Interviewer: How does a small helical protein grip a site that mixes greasy side chains with acidic ones? The target is dynein heavy chain-like protein MAL7P1.162 isoform X1 from the oyster family, Ostreidae, possibly just one domain of it.

Target sequence: MMPVLTNEDLDSMKGDIKELKALAAPPQAVKNTMEAVALLLGYSPSQAKNWSFLRQLCNRGSFLNKMQEVQCEEIKMASAKRARSLISPYNQDKIESISKATVQMYNWAEGTLAEVDNYLDARKELLKGSSNKSALKYST

Starting minibinder: QSSRAKNLKRFSKIYKAMMEIMKEYQAKGKGAKGAQAFVRQRTQIRMRRLYKKLKKLLENGADEETIDAAFDEFEVALLTVQKQR

Co-folded model of the target and the binder:
């Protein structure tokens, strides 16, 4: 049975969220990252572009739970495509240099998008070899 | 019936693969940042949910099409995790 996130993990994320929602005029990298997060959580494009909405989203008690529970197979292709275009100009080091409070949100978005890509690749691989299931390899 | 034996052998192989992945994630989790831990925990919860679903279908003697679909869904989840390495 896998452990639940520690109180230290949650406190770190809550501290980041507190800093982010205090920004009235965020750097573009911060705005882009949070737009990507909202899109991956299933919010509409108009909601995701609205920084006031994104600040309110961070105040919701369910925000961290939604990030923990999102299922990659349910993420819309258009949302994933837009989210990737928003964060592709950056990497973790660039984000950290602009906003340390944004690093975990960026890592979550990048990790979620990587999971979507891996899911699509895995689905394609399984369908290609559906008549030869014994050839599938799990950890080599 | 050879179909049942085939399904049980496939289930055993998949269970061993899942347990190996779970052990690997526990070993790697000690240094993970909160956001990385979110993604890893979400993935493990999904695999356990799919495992329980598949186990129940096999125990209840569900039809072969339903069992095959559940195997496929679980195998996609396993492959997804392996590609995340």
């Amino acid at each position: 049975m896998m452990p639940v996130l520690t109180n230290e993990d949650l406190d770190s994320m809550k501290g980041d969220i507190k800093e982010l929602k205090a920004l009235a005029a965020p750097p573009q990298a911060v705005k882009n990252t949070m737009e990507a997060v909202a899109l991956l959580l299933g919010y509409s494009p108009s909601q995701a572009k609205n920084w006031s909405f994104l600040r309110q989203l961070c105040n919701r008690g369910s925000f961290l739970n939604k990030m923990q529970e999102v299922q990659c197979e349910e993420i819309k292709m258009a949302s994933a495509k837009r989210a990737r275009s928003l964060i592709s100009p950056y990497n973790q080091d660039k984000i950290e240099s602009i906003s340390k409070a944004t690093v975990q949100m960026y890592n979550w978005a990048e990790g979620t998008l990587a999971e979507v890509d891996n899911y699509l690749d895995a689905r394609k691989e399984l369908l290609k070899g559906s008549s030869n299931k014994s050839a599938l390899k799990y950890s080599t | 019936q050879s179909s049942r034996a085939k399904n049980l052998k496939r289930f055993s192989k998949i269970y061993k693969a899942m347990m190996e992945i779970m052990k690997e994630y526990q070993a790697k989790g000690k240094g993970a940042k909160g956001a990385q831990a979110f993604v890893r925990q979400r993935t493990q919860i999904r695999m356990r949910r799919l495992y329980k679903k598949l186990k129940k279908l096999l125990e209840n003697g569900a039809d072969e099409e339903t069992i095959d679909a559940a195997f496929d869904e679980f195998e996609v989840a396993l492959l997804t995790v392996q590609k995340q390495r």

Designer: It has to cover the hydrophobic patches while giving buried polar groups partners to replace water. All structures and binding outcomes here are computational estimates, and none has been measured. Mutations are always in the binder, and each trial is compared with the template, the best design so far.

Interviewer: Do Phe38Val, Arg42Lys and Leu79Phe make the binder less effective?

Designer: Yes, far less, by prediction. In the template, Phe38 on helix 2 fills a hydrophobic patch around the target's Leu5, Met13 and Met67, while Arg42 hydrogen-bonds to the target's backbone and Thr112 and pairs with its Glu115. Leu79 on helix 3 meets target Tyr138. Valine's smaller size or lysine's poorer hydrogen bonding could matter, but the variant has no reliable placement to inspect.

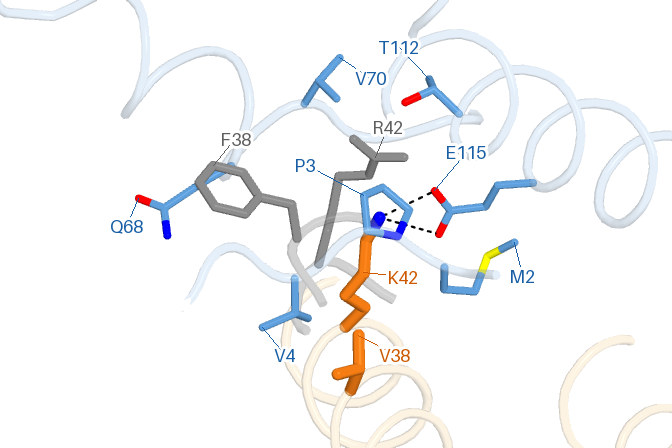
Arg42Lys and Phe38Val near target Gln68, Thr112 and Glu115, with old side chains gray, new ones orange and target residues blue. Here and below, any dashes link polar atoms that lie close in one sampled model; only those that persist from model to model count as bonds in the text.

Interviewer: Suppose we swap in Ala35Pro, Val39Ala and Leu79Ile. Is that an upgrade?

Designer: No, a predicted downgrade. Position 35 loses the target's Trp108, position 39 retains only a faint touch on its Glu115, and position 79 loses its Tyr138. Thinner coverage of those aromatic rings may contribute.

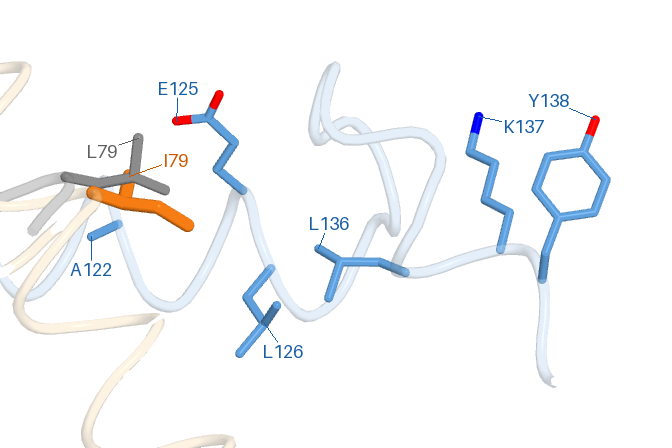
Leu79Ile beside target Ala122 and Tyr138.

Interviewer: Rank Arg49Ile, Asp72Asn and Leu79Ala together against the template.

Designer: The template is predicted to bind far more strongly. Neutral Asn72 gives up a salt bridge to target Lys133, though it reaches Leu136. Ala79 falls short of the target's Tyr138, and position 49 loses its light contact with target Gln71. The trial cannot separate these effects.

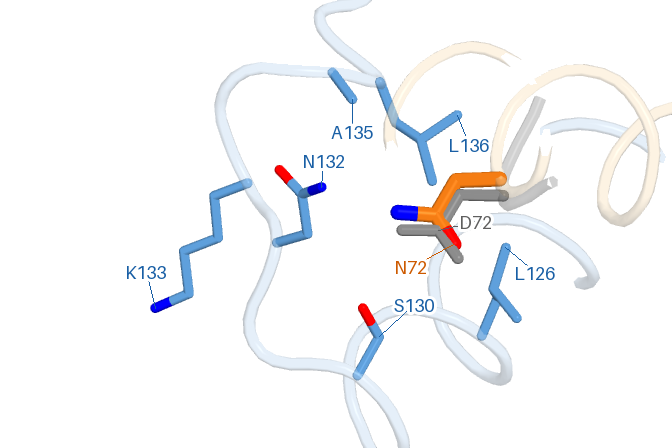
Asp72Asn near target Leu126, Lys133 and Leu136.

Interviewer: Do Arg10Ile, Ala17Ile and Ala35Gln weaken binding?

Designer: Yes, sharply, in the prediction, and no dependable complex emerges. Removing Arg10 on helix 1 should relieve repulsion from target Lys133. However, Ala17 lies against the target's Tyr138 and Ala35 against its Asn107 and Trp108, so larger residues might crowd either spot.

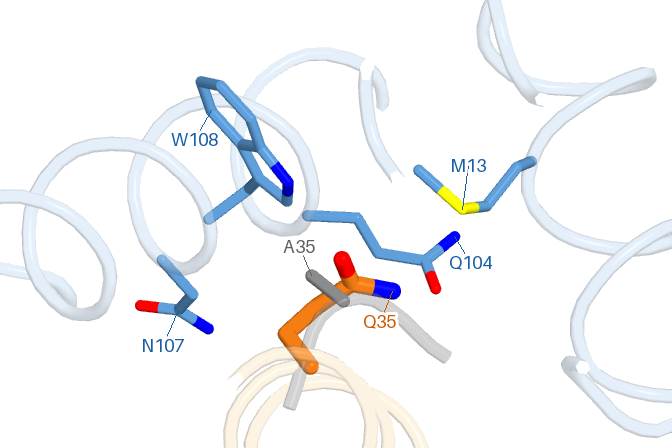
Ala35Gln near target Gln104, Asn107 and Trp108.

Interviewer: Would Arg49Met, Val76Glu and Lys83Glu be an upgrade?

Designer: No, a large predicted downgrade, with the binder's position left uncertain. Arg49 is peripheral, but Val76 nestles against the target's Tyr119, Arg123 and Leu126, where a carboxylate may be costly to bury. Lys83 pairs with target Glu125, so reversing its charge would turn attraction into repulsion.

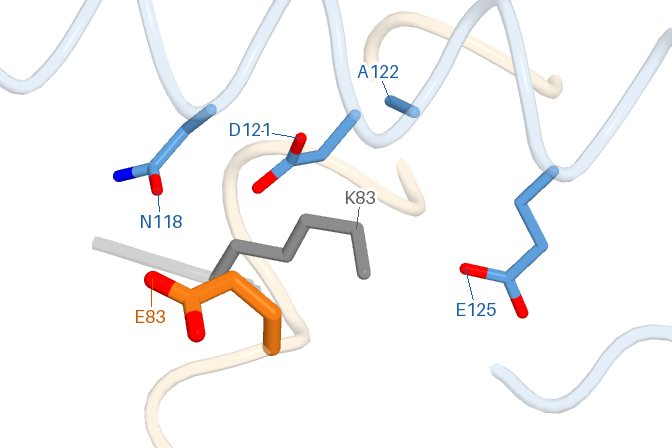
Lys83Glu laid onto the template's pose, near target Asp121 and Glu125.

Interviewer: Which binds more strongly, Leu79Ala alone or the template?

Designer: Neither; they are predicted to be equivalent, so the template stays. Alanine keeps the target's Ala122 but loses Tyr138, and the bridge from binder Asp72 to target Lys133 also disappears. Those contacts seem dispensable here, and Leu79Ala by itself doesn't explain the earlier drop.

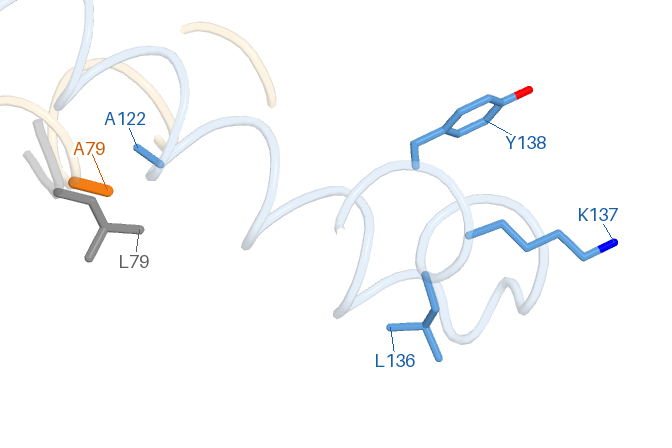
Leu79Ala beside target Ala122 and Tyr138.

Interviewer: Is the binder less effective with Arg49Leu, Glu75Gln and Thr80Tyr?

Designer: Yes, the prediction is far poorer and offers no trustworthy arrangement. In the template, Glu75 hydrogen-bonds to target Tyr138, and Thr80 fits against the target's Asn118 and Tyr119. A bulky tyrosine might push helix 3 away, though the other mutations could contribute.

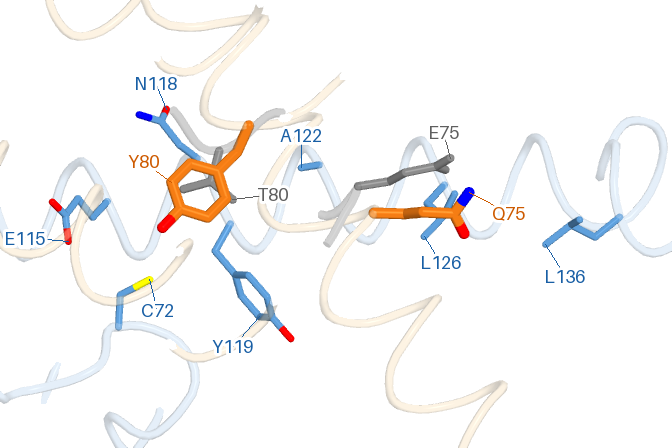
Thr80Tyr and Glu75Gln near target Asn118, Tyr119 and Leu126.

Interviewer: Suppose we try Arg10Glu, Arg42Trp and Val76Tyr. Any improvement?

Designer: No, predicted binding falls steeply, without a credible docking geometry. Glu10 could in principle attract target Lys133. But tryptophan cannot reproduce Arg42's salt bridge and fan of hydrogen bonds, and tyrosine may be too large for Val76's niche.

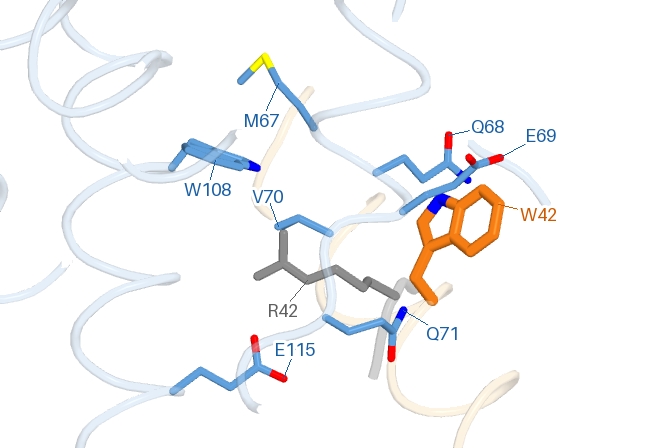
Arg42Trp laid onto the template's pose, near target Met67, Val70 and Glu115.

Interviewer: How does a variant with Glu20Leu, Gln41Ile and Gln84Tyr rank?

Designer: Below the template in predicted binding. Gln41 hydrogen-bonds to the target's Gln68 and the backbone of its Pro3 and Leu5; isoleucine rests on that backbone stretch but makes none of those bonds. Tyr84 loses target Glu115 and only grazes Asn118, while position 20 stays off the interface. Lost polar contacts are a plausible cause.

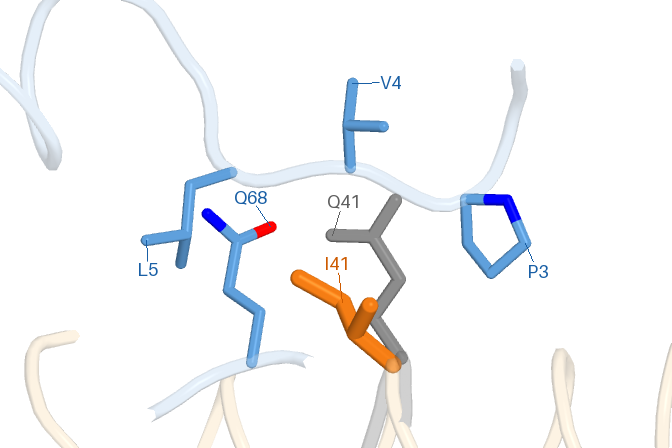
Gln41Ile beside target Pro3, Val4, Leu5 and Gln68.

Interviewer: Do Ala35Leu, Phe38Ile and Gln41Trp make it less effective?

Designer: Yes, that is the prediction. Leu35 adds contact with target Gly111, but Ile38 no longer reaches the target's Leu10, Met13, Leu64 or Met67, although it meets Trp108. Trp41 keeps the hydrogen bond to target Pro3 and loses those to Leu5 and Gln68. A short, branched residue at 38 may leave the patch underfilled.

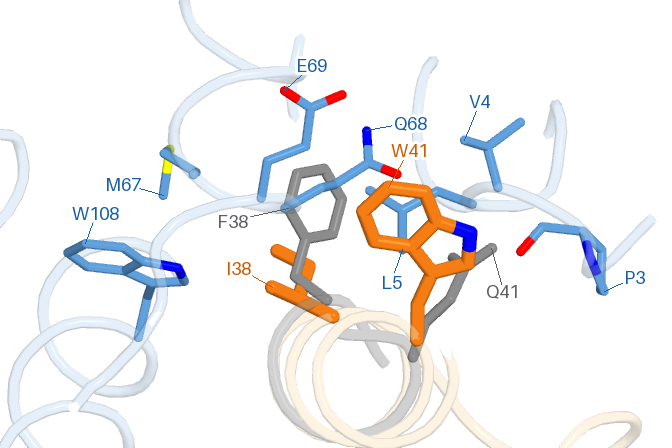
Phe38Ile and Gln41Trp near target Leu5, Met67, Gln68 and Trp108.

Interviewer: Would Gln41Arg by itself be an upgrade?

Designer: No, more of a wash in the prediction. Arginine trades glutamine's hydrogen bonds for a bond to the backbone of target Val4, which may be compensation enough. We keep Gln41.

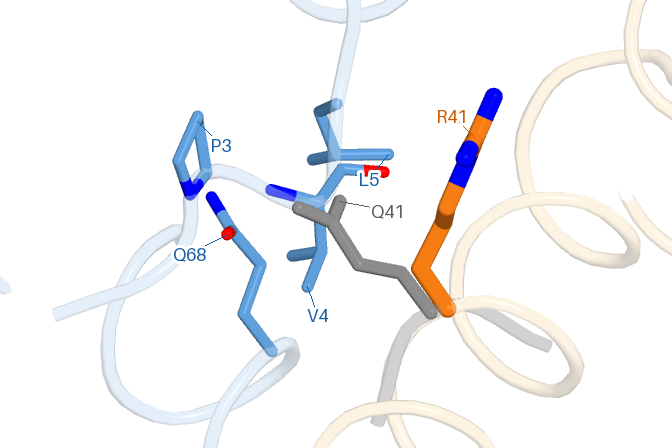
Gln41Arg near target Pro3, Val4, Leu5 and Gln68.

Interviewer: Rank Gln26Asp against the template.

Designer: The variant is predicted to bind far more strongly and becomes the template. Gln26, on helix 1, only brushes the target's Met1 and Met2, and aspartate makes no lasting contact. Binder Gln41 gains packing against target Leu5, while binder Arg42 loses its bond to target Val70. These contacts don't explain so large a gain.

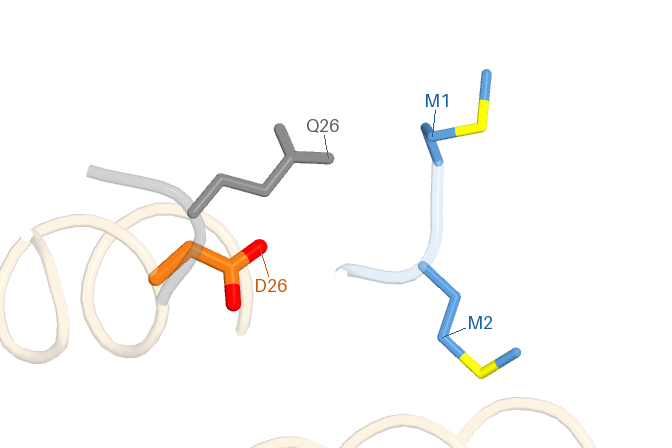
Gln26Asp near target Met1 and Met2.

Interviewer: Does Phe38Glu make this new template less effective?

Designer: Yes, far less in the prediction. Phenylalanine contacts the target's Leu5, Met13, Leu64, Met67 and Gln68, whereas glutamate keeps only Leu5. The binder shifts, and its Gly34 and Ala35 lose backbone hydrogen bonds to target Asp9 and Gln104. This mutation stands alone, so it is good evidence that the greasy patch disfavors a carboxylate.

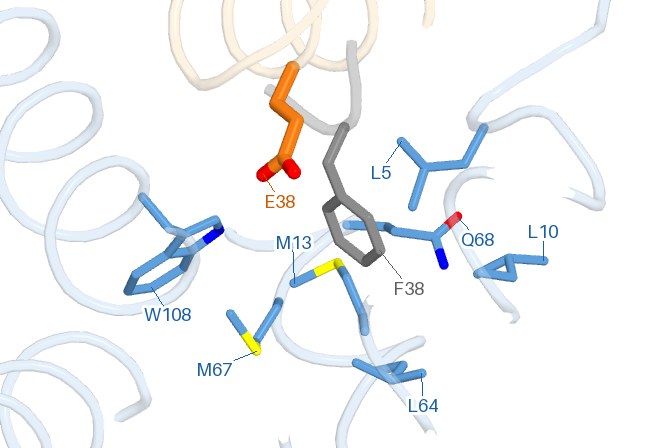
Phe38Glu among target Leu5, Met13, Leu64 and Met67.

Interviewer: Suppose we swap in Phe38Met, Gln44Met and Gln82Lys. Is that an upgrade?

Designer: Yes, a predicted upgrade, and all three enter the template. Met38 retains the target's Leu5, Met13, Met67 and Gln68, while positions 44 and 82 let go of target Pro3 and Leu136. Binder Val39 gains contact with target Gly111, and Arg42 recovers its bond to target Val70. Flexible methionine may help helix 2 settle, but no mutation can take sole credit.

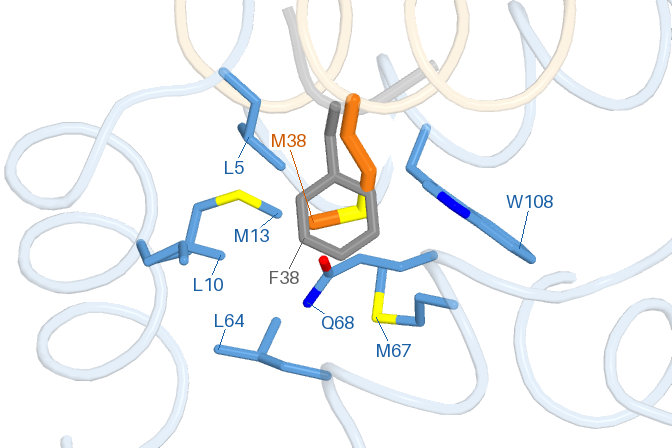
Phe38Met among target Leu5, Met13, Met67 and Gln68.

Interviewer: Which is stronger, Met22Leu or the template?

Designer: They look equivalent in predicted binding, so Met22 stays. Neither side chain holds onto the target from this helix 1 position, which fits a neutral hydrophobic swap. Binder Gln84 loses its contacts with target Glu115 and Asn118 at no evident cost.

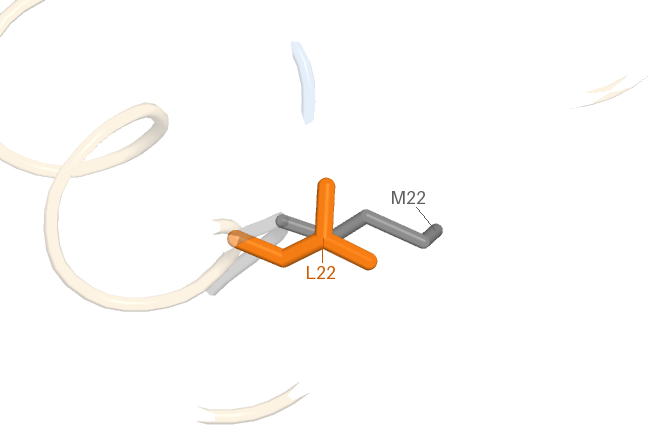
Met22Leu, with no target residue close enough to be drawn.

Interviewer: Do Gly29Ala, Phe74Trp and Gln84His reduce its effectiveness?

Designer: Yes, predicted binding is weaker. Yet Ala29 gains contact with target Pro3, His84 preserves glutamine's contacts with target Glu115 and Asn118, and position 74 remains away from the target. The contacts leave this decline unexplained.

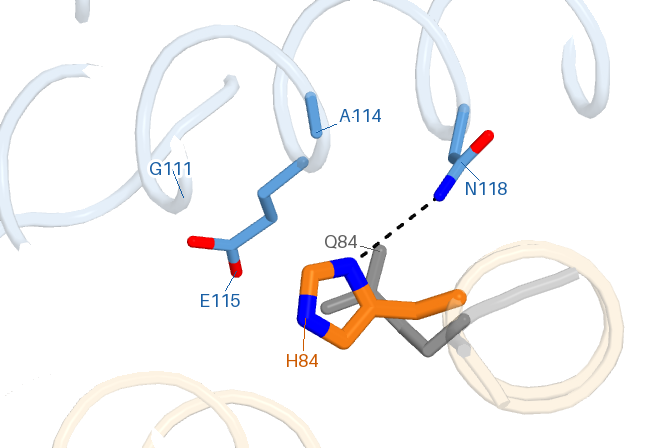
Gln84His beside target Glu115 and Asn118.

Interviewer: Would Gln41Arg be an upgrade on the current template?

Designer: No, a predicted downgrade. Gln41 now only skims the target's Val4 and Leu5, and arginine spreads similarly faint contacts to Met2 and Pro3 without a hydrogen bond. Binder Gln84 also loses its bond to target Asn118. The cause is unclear, but a mutation that is neutral in one background can hurt in another.

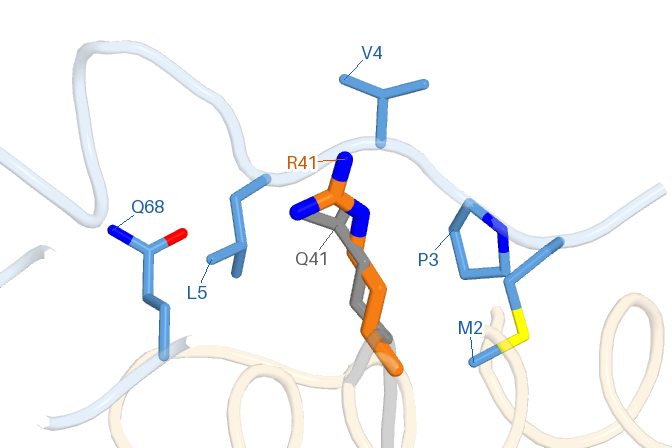
Gln41Arg near target Met2, Pro3, Val4 and Leu5.

Interviewer: Rank the combination of Val39Gln, Gln41Arg and Leu78Ile.

Designer: The template is expected to bind more strongly. Gln39 exchanges valine's packing against target Trp108 and Gly111 for a hydrogen bond to the Gly111 backbone, and Arg41 bonds to target Gln68. Meanwhile position 78 loses its slight contact with target Tyr138, and binder Gly34 and Thr43 lose bonds to target Asp9 and Glu115. The new bonds apparently don't repay the losses.

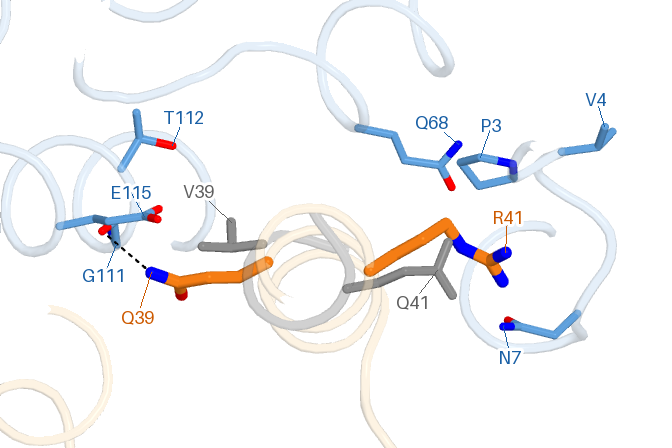
Gln41Arg and Val39Gln near target Gln68, Gly111 and Glu115.

Interviewer: Do Arg46Leu, Glu75Asp and Lys82Arg leave the binder less effective?

Designer: Yes, far less, by prediction. Leu46 still touches target Glu73 but loses arginine's salt bridge to it and the contact with Cys72. The shorter Asp75 scarcely reaches target Leu126, and position 82 stays unengaged. The missing charge pair is a likely contributor, though it isn't isolated.

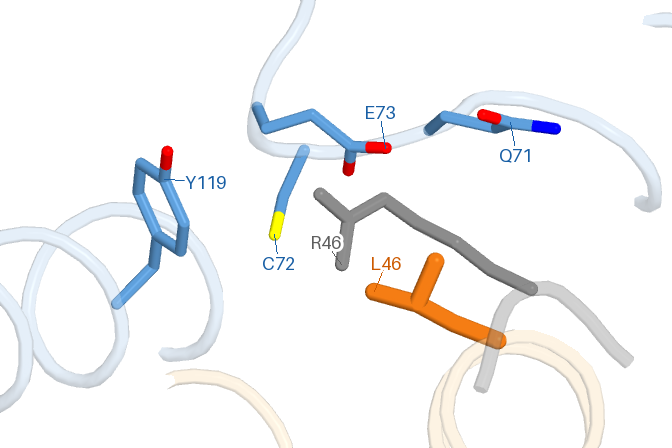
Arg46Leu beside target Cys72 and Glu73.

Interviewer: Which design comes out best overall?

Designer: The one carrying Gln26Asp, Phe38Met, Gln44Met and Gln82Lys. It is predicted to bind far better than the start, with a confidently modelled interface.

Its sequence is: QSSRAKNLKRFSKIYKAMMEIMKEYDAKGKGAKGAQAMVRQRTMIRMRRLYKKLKKLLENGADEETIDAAFDEFEVALLTVKKQR

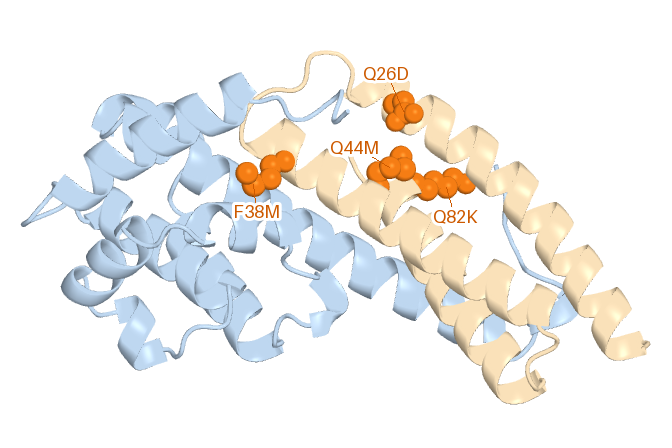
The whole final complex, with the target pale blue, the binder pale orange and side chains that differ from the start as orange spheres.

Interviewer: What does this target want from a binder?

Designer: The predictions favor an interface carried by helices 2 and 3. On helix 2, position 38 suits a sizeable hydrophobic residue, methionine or phenylalanine, against the target's Leu5, Met13 and Met67. Compact Ala35 and Val39 cover target Trp108. Arg42 links the target's backbone, Thr112 and Glu115, and Arg46 pairs with its Glu73.

On helix 3, the favored designs keep modestly sized Val76 and Thr80 against target Tyr119, and Lys83 facing target Glu125. Position 79 tolerates alanine in the starting background. Away from direct contact, they favor aspartate at 26, for reasons that remain unclear.

The clearest things to avoid are glutamate at 38 and, in the best design, arginine at 41. The predictions also discourage short, branched residues at 38, bulk at 76 or 80, and replacing the positive residues at 42, 46 and 83, though those warnings rest on mutations made in combination.